Engineer: The target is a transcriptional regulator from Streptomyces, and the sequence may be only one domain of it. The binder is a nanobody. Here are both chains, each numbered sequentially from its first residue.

Target: MADNWFGYPAQKHRIHLSQAYTLLGDTTSARAEQEAALALTDAPSVMSRALLALDHAQCQHIDKDPQTAADTATTTWHQLPKGYQNGLVRTRAETLRDALTGRPRDQLTEALST

Starting nanobody: QVQLVEYGGGSVQAGGYLRLSCVASGSPLILYPMGWYRQAPGKERELVASITIFGGTNYADSVKGRFTISRDNAKNTVYLQMNSLKPEDTAVYYCAAENFIFPGYDYWGQGTQVTVSS

Backbone model:
């Protein structure tokens, strides 16, 4: 947790916890951290919102809803300007693509193609 | 561009129920936080219920325990189940959507009238 007046910003802390719980497969805790990030007084940046949405997509896959996961990730990707379609955002989207199979994988593969 | 259309309004006796639907077109709702608002004559529009893209819900104190917001992404639809209706619930009800990635740009439906008689 961030310290009081010199602490790590609460927004970044929630985003890091969302990713950590997602990687652990604890989708209940991951979603709680995703909700907590939205409740903070400082609105998340576009980049942070994209990462939260991709964690959400991964959670949907983990919860055995791969078509919804692909829909979430594809919609996130298509709403981002080209300048955001790189780095961590691309890596998380590709990680989900690689975990998917069948039509959900094909859909996300097509969305990520240049 | 998201277009929102509300359905399911009408007149009902106190203690009754109604279910409102908000059907979206133009974009998938999967990445849109959604809300139901209401406005009675001479009053400001107020938030009734909201649902995040993650499924978290929030309710005005006046409707907690009586109203339930839900979404069906496959049907691109958001619902408001209104139970134990009271005359003070009488208002025009509006569905609203916000883009999750680029917030601050809201889409609104035209509204549907709900009238609750004593």
């Amino acid at each position: 947790m961030a310290d009081n007046w010199f602490g790590y910003p609460a927004q970044k802390h929630r985003i890091h916890l969302s990713q950590a719980y997602t990687l652990l497969g604890d989708t209940t805790s991951a979603r709680a951290e995703q909700e907590a990030a939205l409740a903070l007084t400082d609105a998340p940046s576009v980049m942070s919102r994209a990462l939260l949405a991709l964690d959400h997509a991964q959670c949907q896959h983990i919860d055995k809803d791969p078509q919804t996961a692909a829909d979430t990730a594809t919609t996130t990707w298509h709403q981002l300007p080209k300048g955001y379609q790189n780095g961590l955002v691309r890596t998380r989207a590709e990680t989900l693509r690689d975990a998917l199979t069948g039509r959900p994988r094909d859909q996300l593969t097509e969305a990520l193609s240049t | 561009q998201v277009q929102l259309v509300e359905y399911g309004g009408g007149s009902v006796q106190a203690g009754g129920y109604l279910r409102l639907s908000c059907v979206a077109s133009g974009s998938p709702l999967i990445l849109y936080p959604m809300g139901w608002y209401r406005q009675a004559p001479g009053k400001e529009r107020e938030l009734v219920a909201s649902i995040t893209i993650f499924g978290g819900t929030n309710y005005a104190d006046s409707v907690k325990g009586r109203f339930t917001i839900s979404r069906d992404n496959a049907k691109n639809t958001v619902y408001l189940q209104m139970n134990s209706l009271k005359p003070e619930d009488t208002a025009v009800y509006y569905c609203a959507a916000e883009n999750f990635i680029f917030p601050g740009y809201d889409y609104w439906g035209q509204g549907t009238q709900v009238t609750v008689s004593s």

Engineer: What does the site look like?

Analyst: It is mostly helical. Leu38, Leu52 and Ala53 of the target offer a greasy surface, Glu35 and Arg49 bring opposite charges, and Thr72, Thr75, Thr76 and Gln79 form a more polar stretch. All three nanobody loops take part. In CDR1, Ile30 and Leu31 lie against the target's threonines. In CDR2, Thr52 and the backbone of Gly56 hydrogen-bond to Glu35, the backbone of Ile53 hydrogen-bonds to His56, and Phe54 covers Gln34, Glu35, Leu38, Leu52 and His56. In CDR3, Asn99 hydrogen-bonds to Gln79, while Phe100, Ile101, Phe102 and Pro103 gather around Arg49 and its neighbours. Every structure and every verdict here is computed, not measured.

Engineer: The starting design is the first baseline, then. What does N99Y, early in CDR3, do?

Analyst: It is predicted to be harmful, so the baseline stays as it is. Asn99 hydrogen-bonds to the target's Gln79; Tyr99 only rests against it. Leu31 of the nanobody gains a contact with Gln79, which evidently doesn't compensate. Tyrosine's extra bulk may be awkward here.

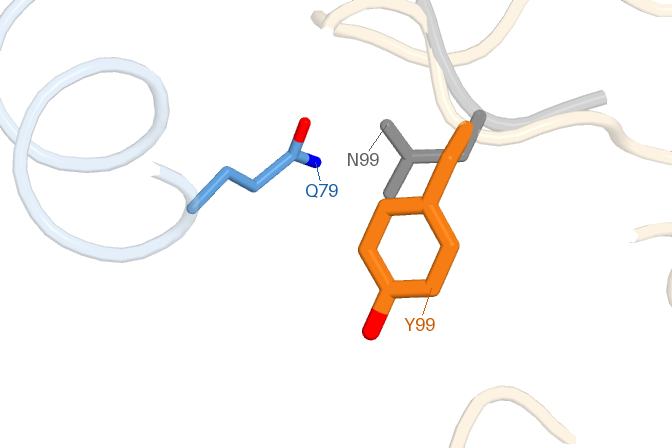
N99Y, with the old side chain in gray, the new one in orange and the target's Gln79 in blue. Each close-up shows one of several predicted models, with close polar atoms joined by dashes; the text counts only contacts that most of the models share.

Engineer: Two positions along in CDR3 is I101L, a swap between side chains of the same size. How does that fare?

Analyst: This one is predicted to be helpful, and Leu101 joins the baseline. Ile101 touches Arg49, Ala50 and Gln79 of the target. Leu101 keeps all three and adds Thr76 and Leu80. The likely reason is shape: leucine branches further from the backbone, which may let it touch more of this pocket.

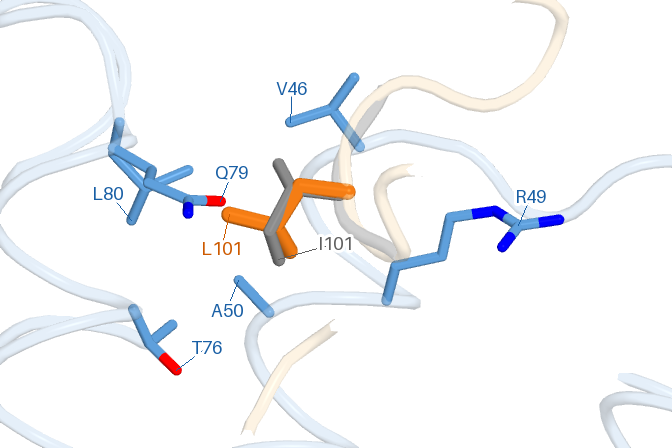
I101L beside the target's Val46, Arg49, Ala50, Thr76, Gln79 and Leu80.

Engineer: On the baseline with Leu101, what about F100Y? It adds one hydroxyl to a CDR3 aromatic.

Analyst: The prediction is strongly harmful, and the baseline keeps Phe100. That phenylalanine covers Leu38, Arg49 and Ala53 of the target, and its backbone hydrogen-bonds to Arg49. With Tyr100 the model finds no placement of the nanobody it can trust, so there are no new contacts to compare. The added polarity might be unwelcome against greasy residues, but that is only a guess.

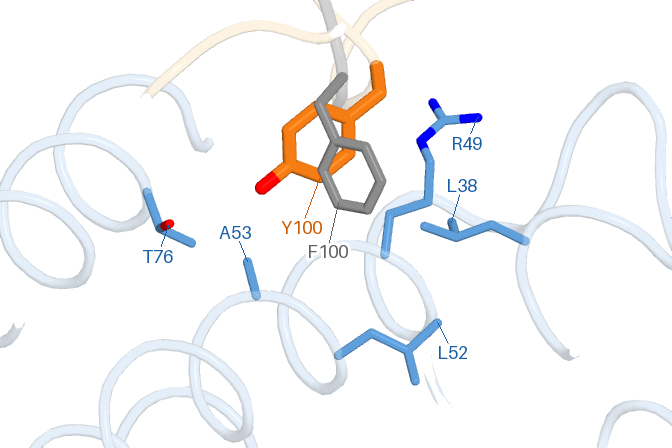
F100Y near the target's Leu38, Arg49, Leu52, Ala53 and Thr76.

Engineer: Next is L101K, which puts a positive charge at the new leucine.

Analyst: That variant is predicted to be strongly harmful, and Leu101 stays. The leucine lies against Arg49, Ala50, Thr76, Gln79 and Leu80 of the target; with lysine, the predicted complex loses its definition. A plausible cause is charge, since lysine and the target's Arg49 are both positive.

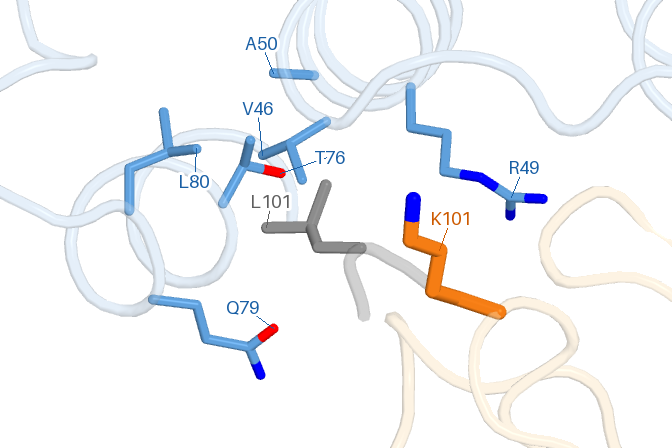
L101K, laid onto the earlier design's pose, near the target's Val46, Arg49, Ala50, Thr76, Gln79 and Leu80.

Engineer: And G55K, in CDR2? Lysine there would be close to the target's Glu35.

Analyst: It is predicted to be harmful, so Gly55 remains. Opposite charges might suggest a gain, yet both Gly55 and Lys55 only graze Glu35 in the models. The one listed loss is elsewhere, where Phe102 of the nanobody no longer touches the target's Pro81. These contacts don't really explain the result.

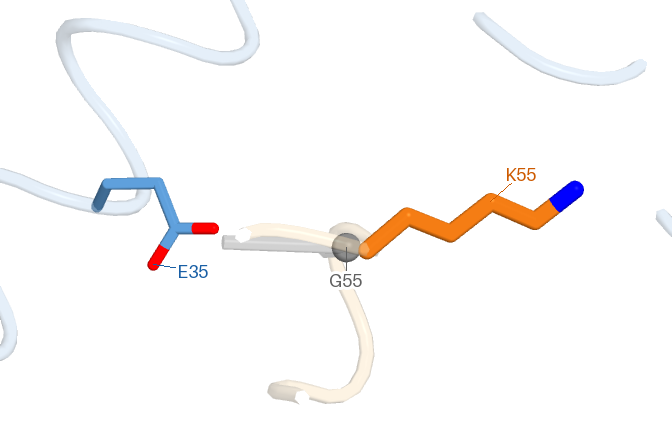
G55K near the target's Glu35.

Engineer: P33A is in CDR1. Does it matter there?

Analyst: Yes, the mutation is predicted to be helpful, and Ala33 enters the baseline beside Leu101. Neither Pro33 nor Ala33 has a lasting contact with the target, so any benefit must be indirect. Phe100 gains the target's Leu52, while Phe102 gives up Pro81. Proline restricts the backbone and alanine does not, so the loop may settle differently, though the contacts cannot confirm it.

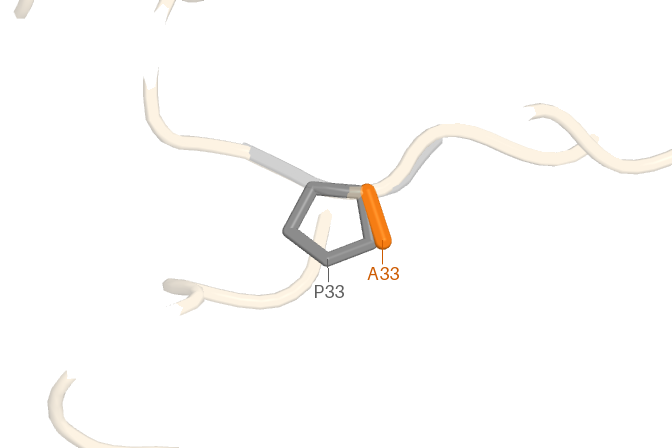
P33A, with no target residue close enough to be drawn.

Engineer: Back to CDR2, with F54K.

Analyst: Strongly harmful, according to the prediction, so Phe54 is kept. The phenylalanine spreads over Gln34, Glu35, Leu38, Leu52 and His56 of the target. Once it becomes lysine, the model cannot dock the nanobody with any certainty. Glu35 might attract a lysine, but a charged chain is probably a poor substitute for an aromatic ring against the two leucines.

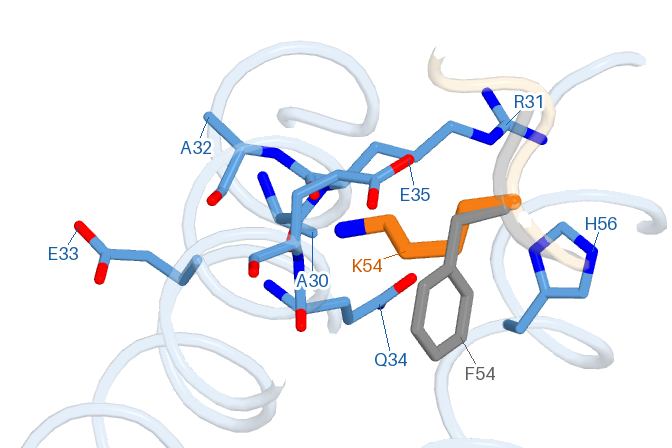
F54K, laid onto the earlier design's pose, near the target's Ala30, Arg31, Ala32, Glu33, Gln34, Glu35 and His56.

Engineer: What if the side chain there stays greasy but loses its ring, as in F54I?

Analyst: That variant is still predicted to be harmful, though less severely than the lysine, and the baseline is unchanged. Ile54 holds on to Gln34, Glu35 and His56 and picks up the target's Arg31, but it no longer reaches Leu38 or Leu52. Isoleucine is smaller than phenylalanine, which would fit with the lost leucine contacts.

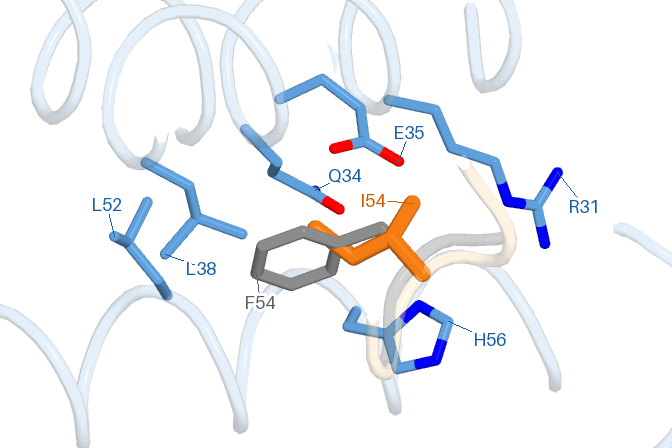
F54I near the target's Arg31, Gln34, Glu35, Leu38, Leu52 and His56.

Engineer: Position 99 again, this time as N99L.

Analyst: It is predicted to be harmless, about level with the baseline, which therefore keeps Asn99. The hydrogen bond to the target's Gln79 gives way to simple packing on the same residue, and Phe100 loses Leu52. Tyr99 also gives up that hydrogen bond and fares worse, so the bond alone seems unlikely to decide this position.

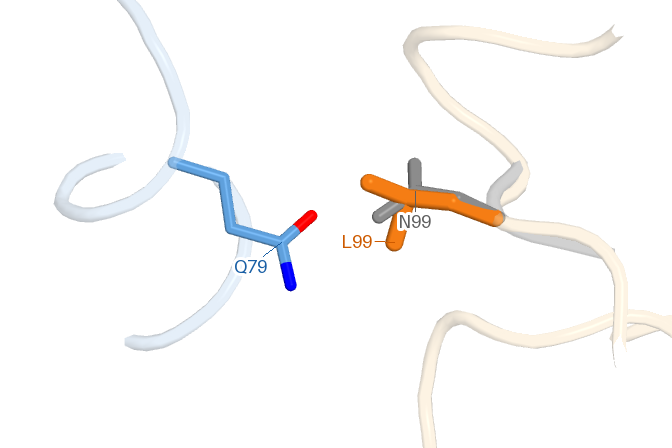
N99L near the target's Gln79.

Engineer: In CDR1, L31T trades a greasy side chain for a small polar one, opposite a target surface rich in threonine.

Analyst: The mutation is predicted to be harmful, and Leu31 stays. Leu31 packs against Thr75 and Thr76 of the target. Thr31 keeps only Thr75, and gains a hydrogen bond to Gln79. Elsewhere, Asn99 loses its own bond to Gln79 and Phe100 loses Leu52, while Phe102 regains Pro81. Threonine's smaller greasy surface probably costs more than its new bond returns.

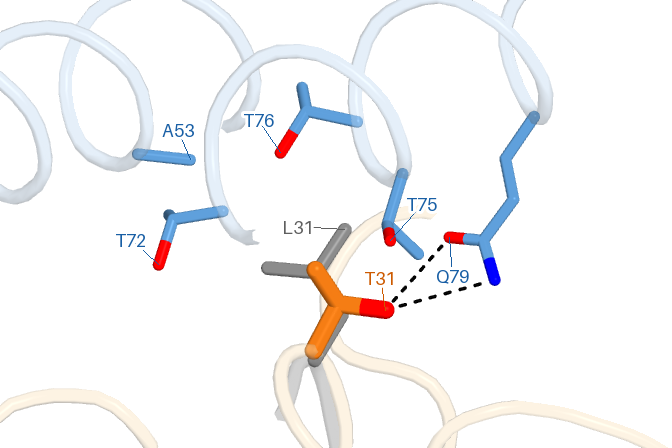
L31T near the target's Ala53, Thr72, Thr75, Thr76 and Gln79.

Engineer: Now a negative charge in CDR2: F54D.

Analyst: Strongly harmful is the prediction, so Phe54 remains. Asp54 touches Arg31, Glu35 and His56 of the target but misses Gln34, Leu38 and Leu52. Its neighbours suffer too: Thr52 loses Leu38, Gly56 loses its backbone hydrogen bond to Glu35, and Leu101 loses Gln79. Ile53 does gain packing on His56. Repulsion between Asp54 and the target's Glu35, both negative, is a likely contributor.

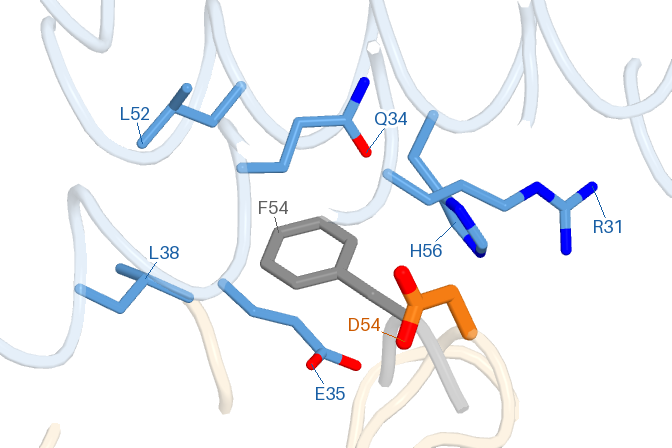
F54D near the target's Arg31, Gln34, Glu35, Leu38, Leu52 and His56.

Engineer: F100E also adds a negative charge, but this one is near the target's Arg49.

Analyst: Even so, it is predicted to be strongly harmful, and the baseline keeps Phe100. Glu100 does form a salt bridge with Arg49, and the backbone hydrogen bond to that residue survives. However, packing on Arg49, Leu52 and Ala53 disappears, leaving only Leu38, and Thr52 loses Leu38 as well. The salt bridge apparently doesn't repay the lost greasy contact.

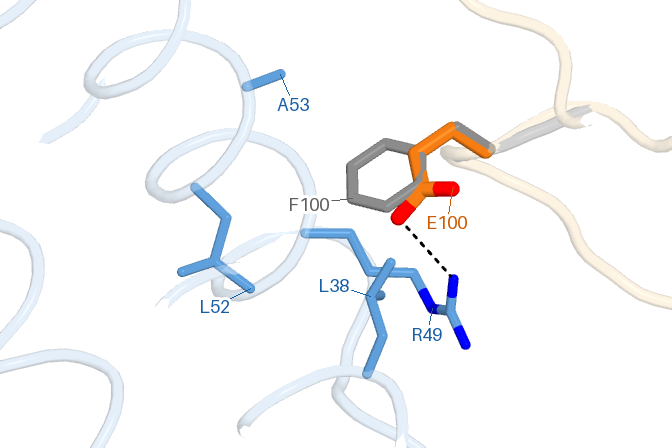
F100E near the target's Leu38, Arg49, Leu52 and Ala53.

Engineer: What does I53R do, next to Phe54 in CDR2?

Analyst: The variant is predicted to be strongly harmful, so Ile53 stays. The listed contact of Ile53 is a hydrogen bond from its backbone to the target's His56, which doesn't depend directly on the side chain. With Arg53, the predicted arrangement is too uncertain to read. Arginine's length and charge may be hard to accommodate, but the contacts leave this open.

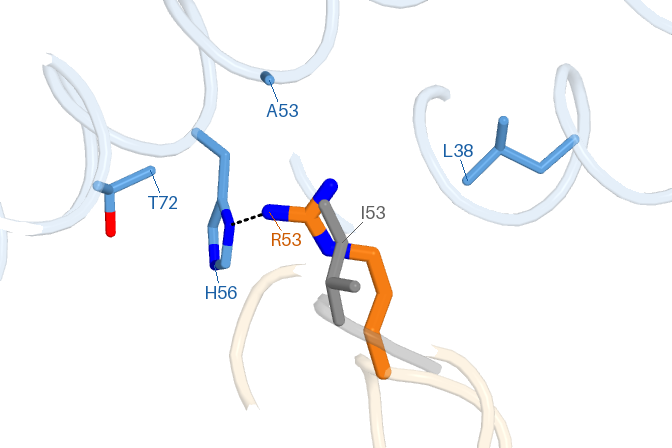
I53R near the target's Leu38, Ala53, His56 and Thr72.

Engineer: L101G removes the side chain at 101 altogether.

Analyst: That is predicted to be strongly harmful, and Leu101 holds its place. Glycine has nothing with which to cover Arg49, Ala50, Thr76, Gln79 and Leu80 of the target, and the model no longer gives a dependable complex. Losing that greasy side chain is the simplest explanation.

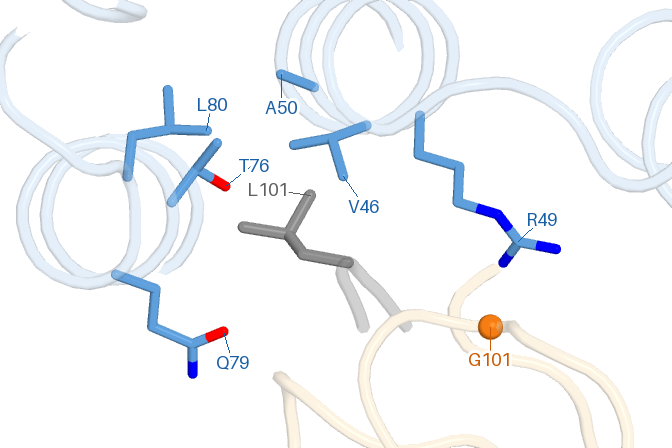
L101G, laid onto the earlier design's pose, near the target's Val46, Arg49, Ala50, Thr76, Gln79 and Leu80.

Engineer: F100Y returns here, on a baseline that now has Ala33 as well as Leu101. What happens?

Analyst: In this setting it is predicted to be helpful, and Tyr100 joins the baseline. The tyrosine still packs on Leu38 and Arg49 of the target, though it gives up Leu52 and Ala53. Its backbone keeps the hydrogen bond to Arg49, and its side chain adds another, to Arg49's backbone. The earlier attempt differs only in having Pro33, so the benefit seems to depend on Ala33. The contacts don't show how.

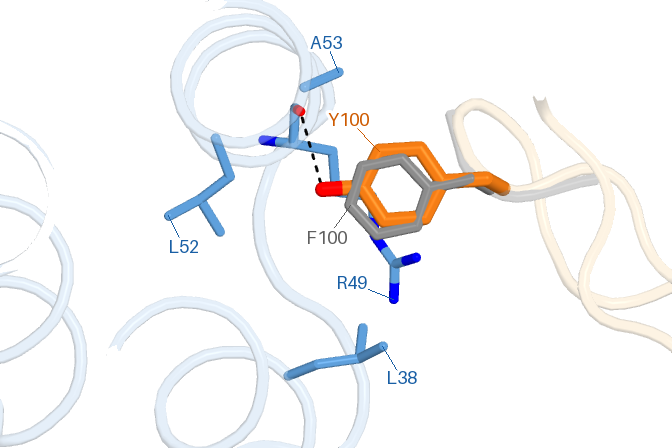
F100Y near the target's Leu38, Arg49, Leu52 and Ala53.

Engineer: And F54I, repeated with Tyr100 in place?

Analyst: It is again predicted to be harmful, so Phe54 stays. As before, Ile54 gains Arg31 and loses Leu38 and Leu52 of the target. This time Thr52 also loses Leu38, and Phe102 loses Gln79. The smaller side chain looks insufficient in either background.

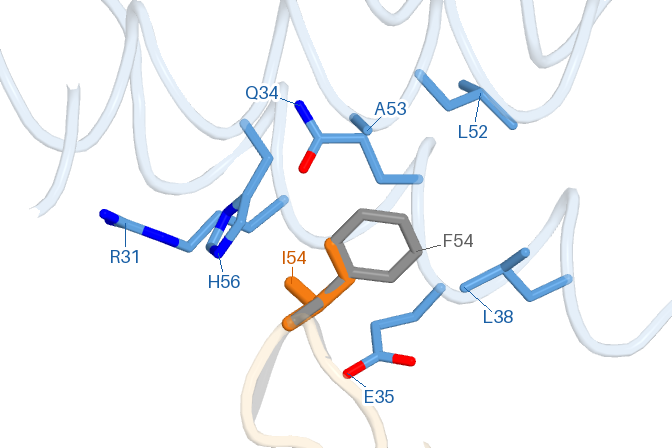
F54I near the target's Arg31, Gln34, Glu35, Leu38, Leu52, Ala53 and His56.

Engineer: Which design is the overall best?

Analyst: It is the baseline carrying I101L + P33A + F100Y, predicted to be far better than the starting nanobody, with a confidently modelled interface.

Final nanobody: QVQLVEYGGGSVQAGGYLRLSCVASGSPLILYAMGWYRQAPGKERELVASITIFGGTNYADSVKGRFTISRDNAKNTVYLQMNSLKPEDTAVYYCAAENYLFPGYDYWGQGTQVTVSS

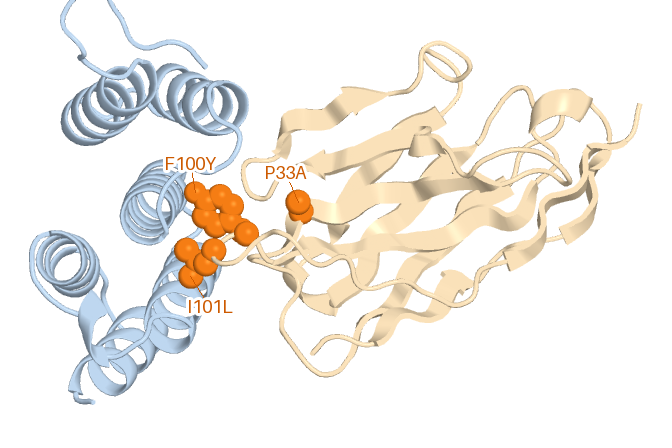
The whole final complex, with the target in pale blue, the nanobody in pale orange and the side chains that differ from the start as orange spheres.

Engineer: What does this target want from a binder?

Analyst: The predictions favor greasy, well-fitted side chains at the centre. Position 54 wants phenylalanine, whose ring covers Leu38 and Leu52 of the target; isoleucine falls short, and lysine or aspartate does much worse. Position 101 wants leucine, with isoleucine second and lysine or glycine to be avoided. Position 100 wants an aromatic: phenylalanine serves, and tyrosine is better only alongside Ala33. Leucine is preferred to threonine at 31.

Around that core, Thr52 and the backbone of Gly56 hydrogen-bond to the target's Glu35, and the backbone of Ile53 to His56. Thr52 and Gly56 are untested, so keeping them is sensible rather than proven. Position 99 accepts asparagine or leucine, but not tyrosine. Glycine is favored over lysine at 55, for reasons the contacts leave unclear.

Above all, avoid placing charges in this interface. Each one tried at 53, 54, 100 or 101 is predicted to be strongly harmful, even where an opposite charge on the target is near.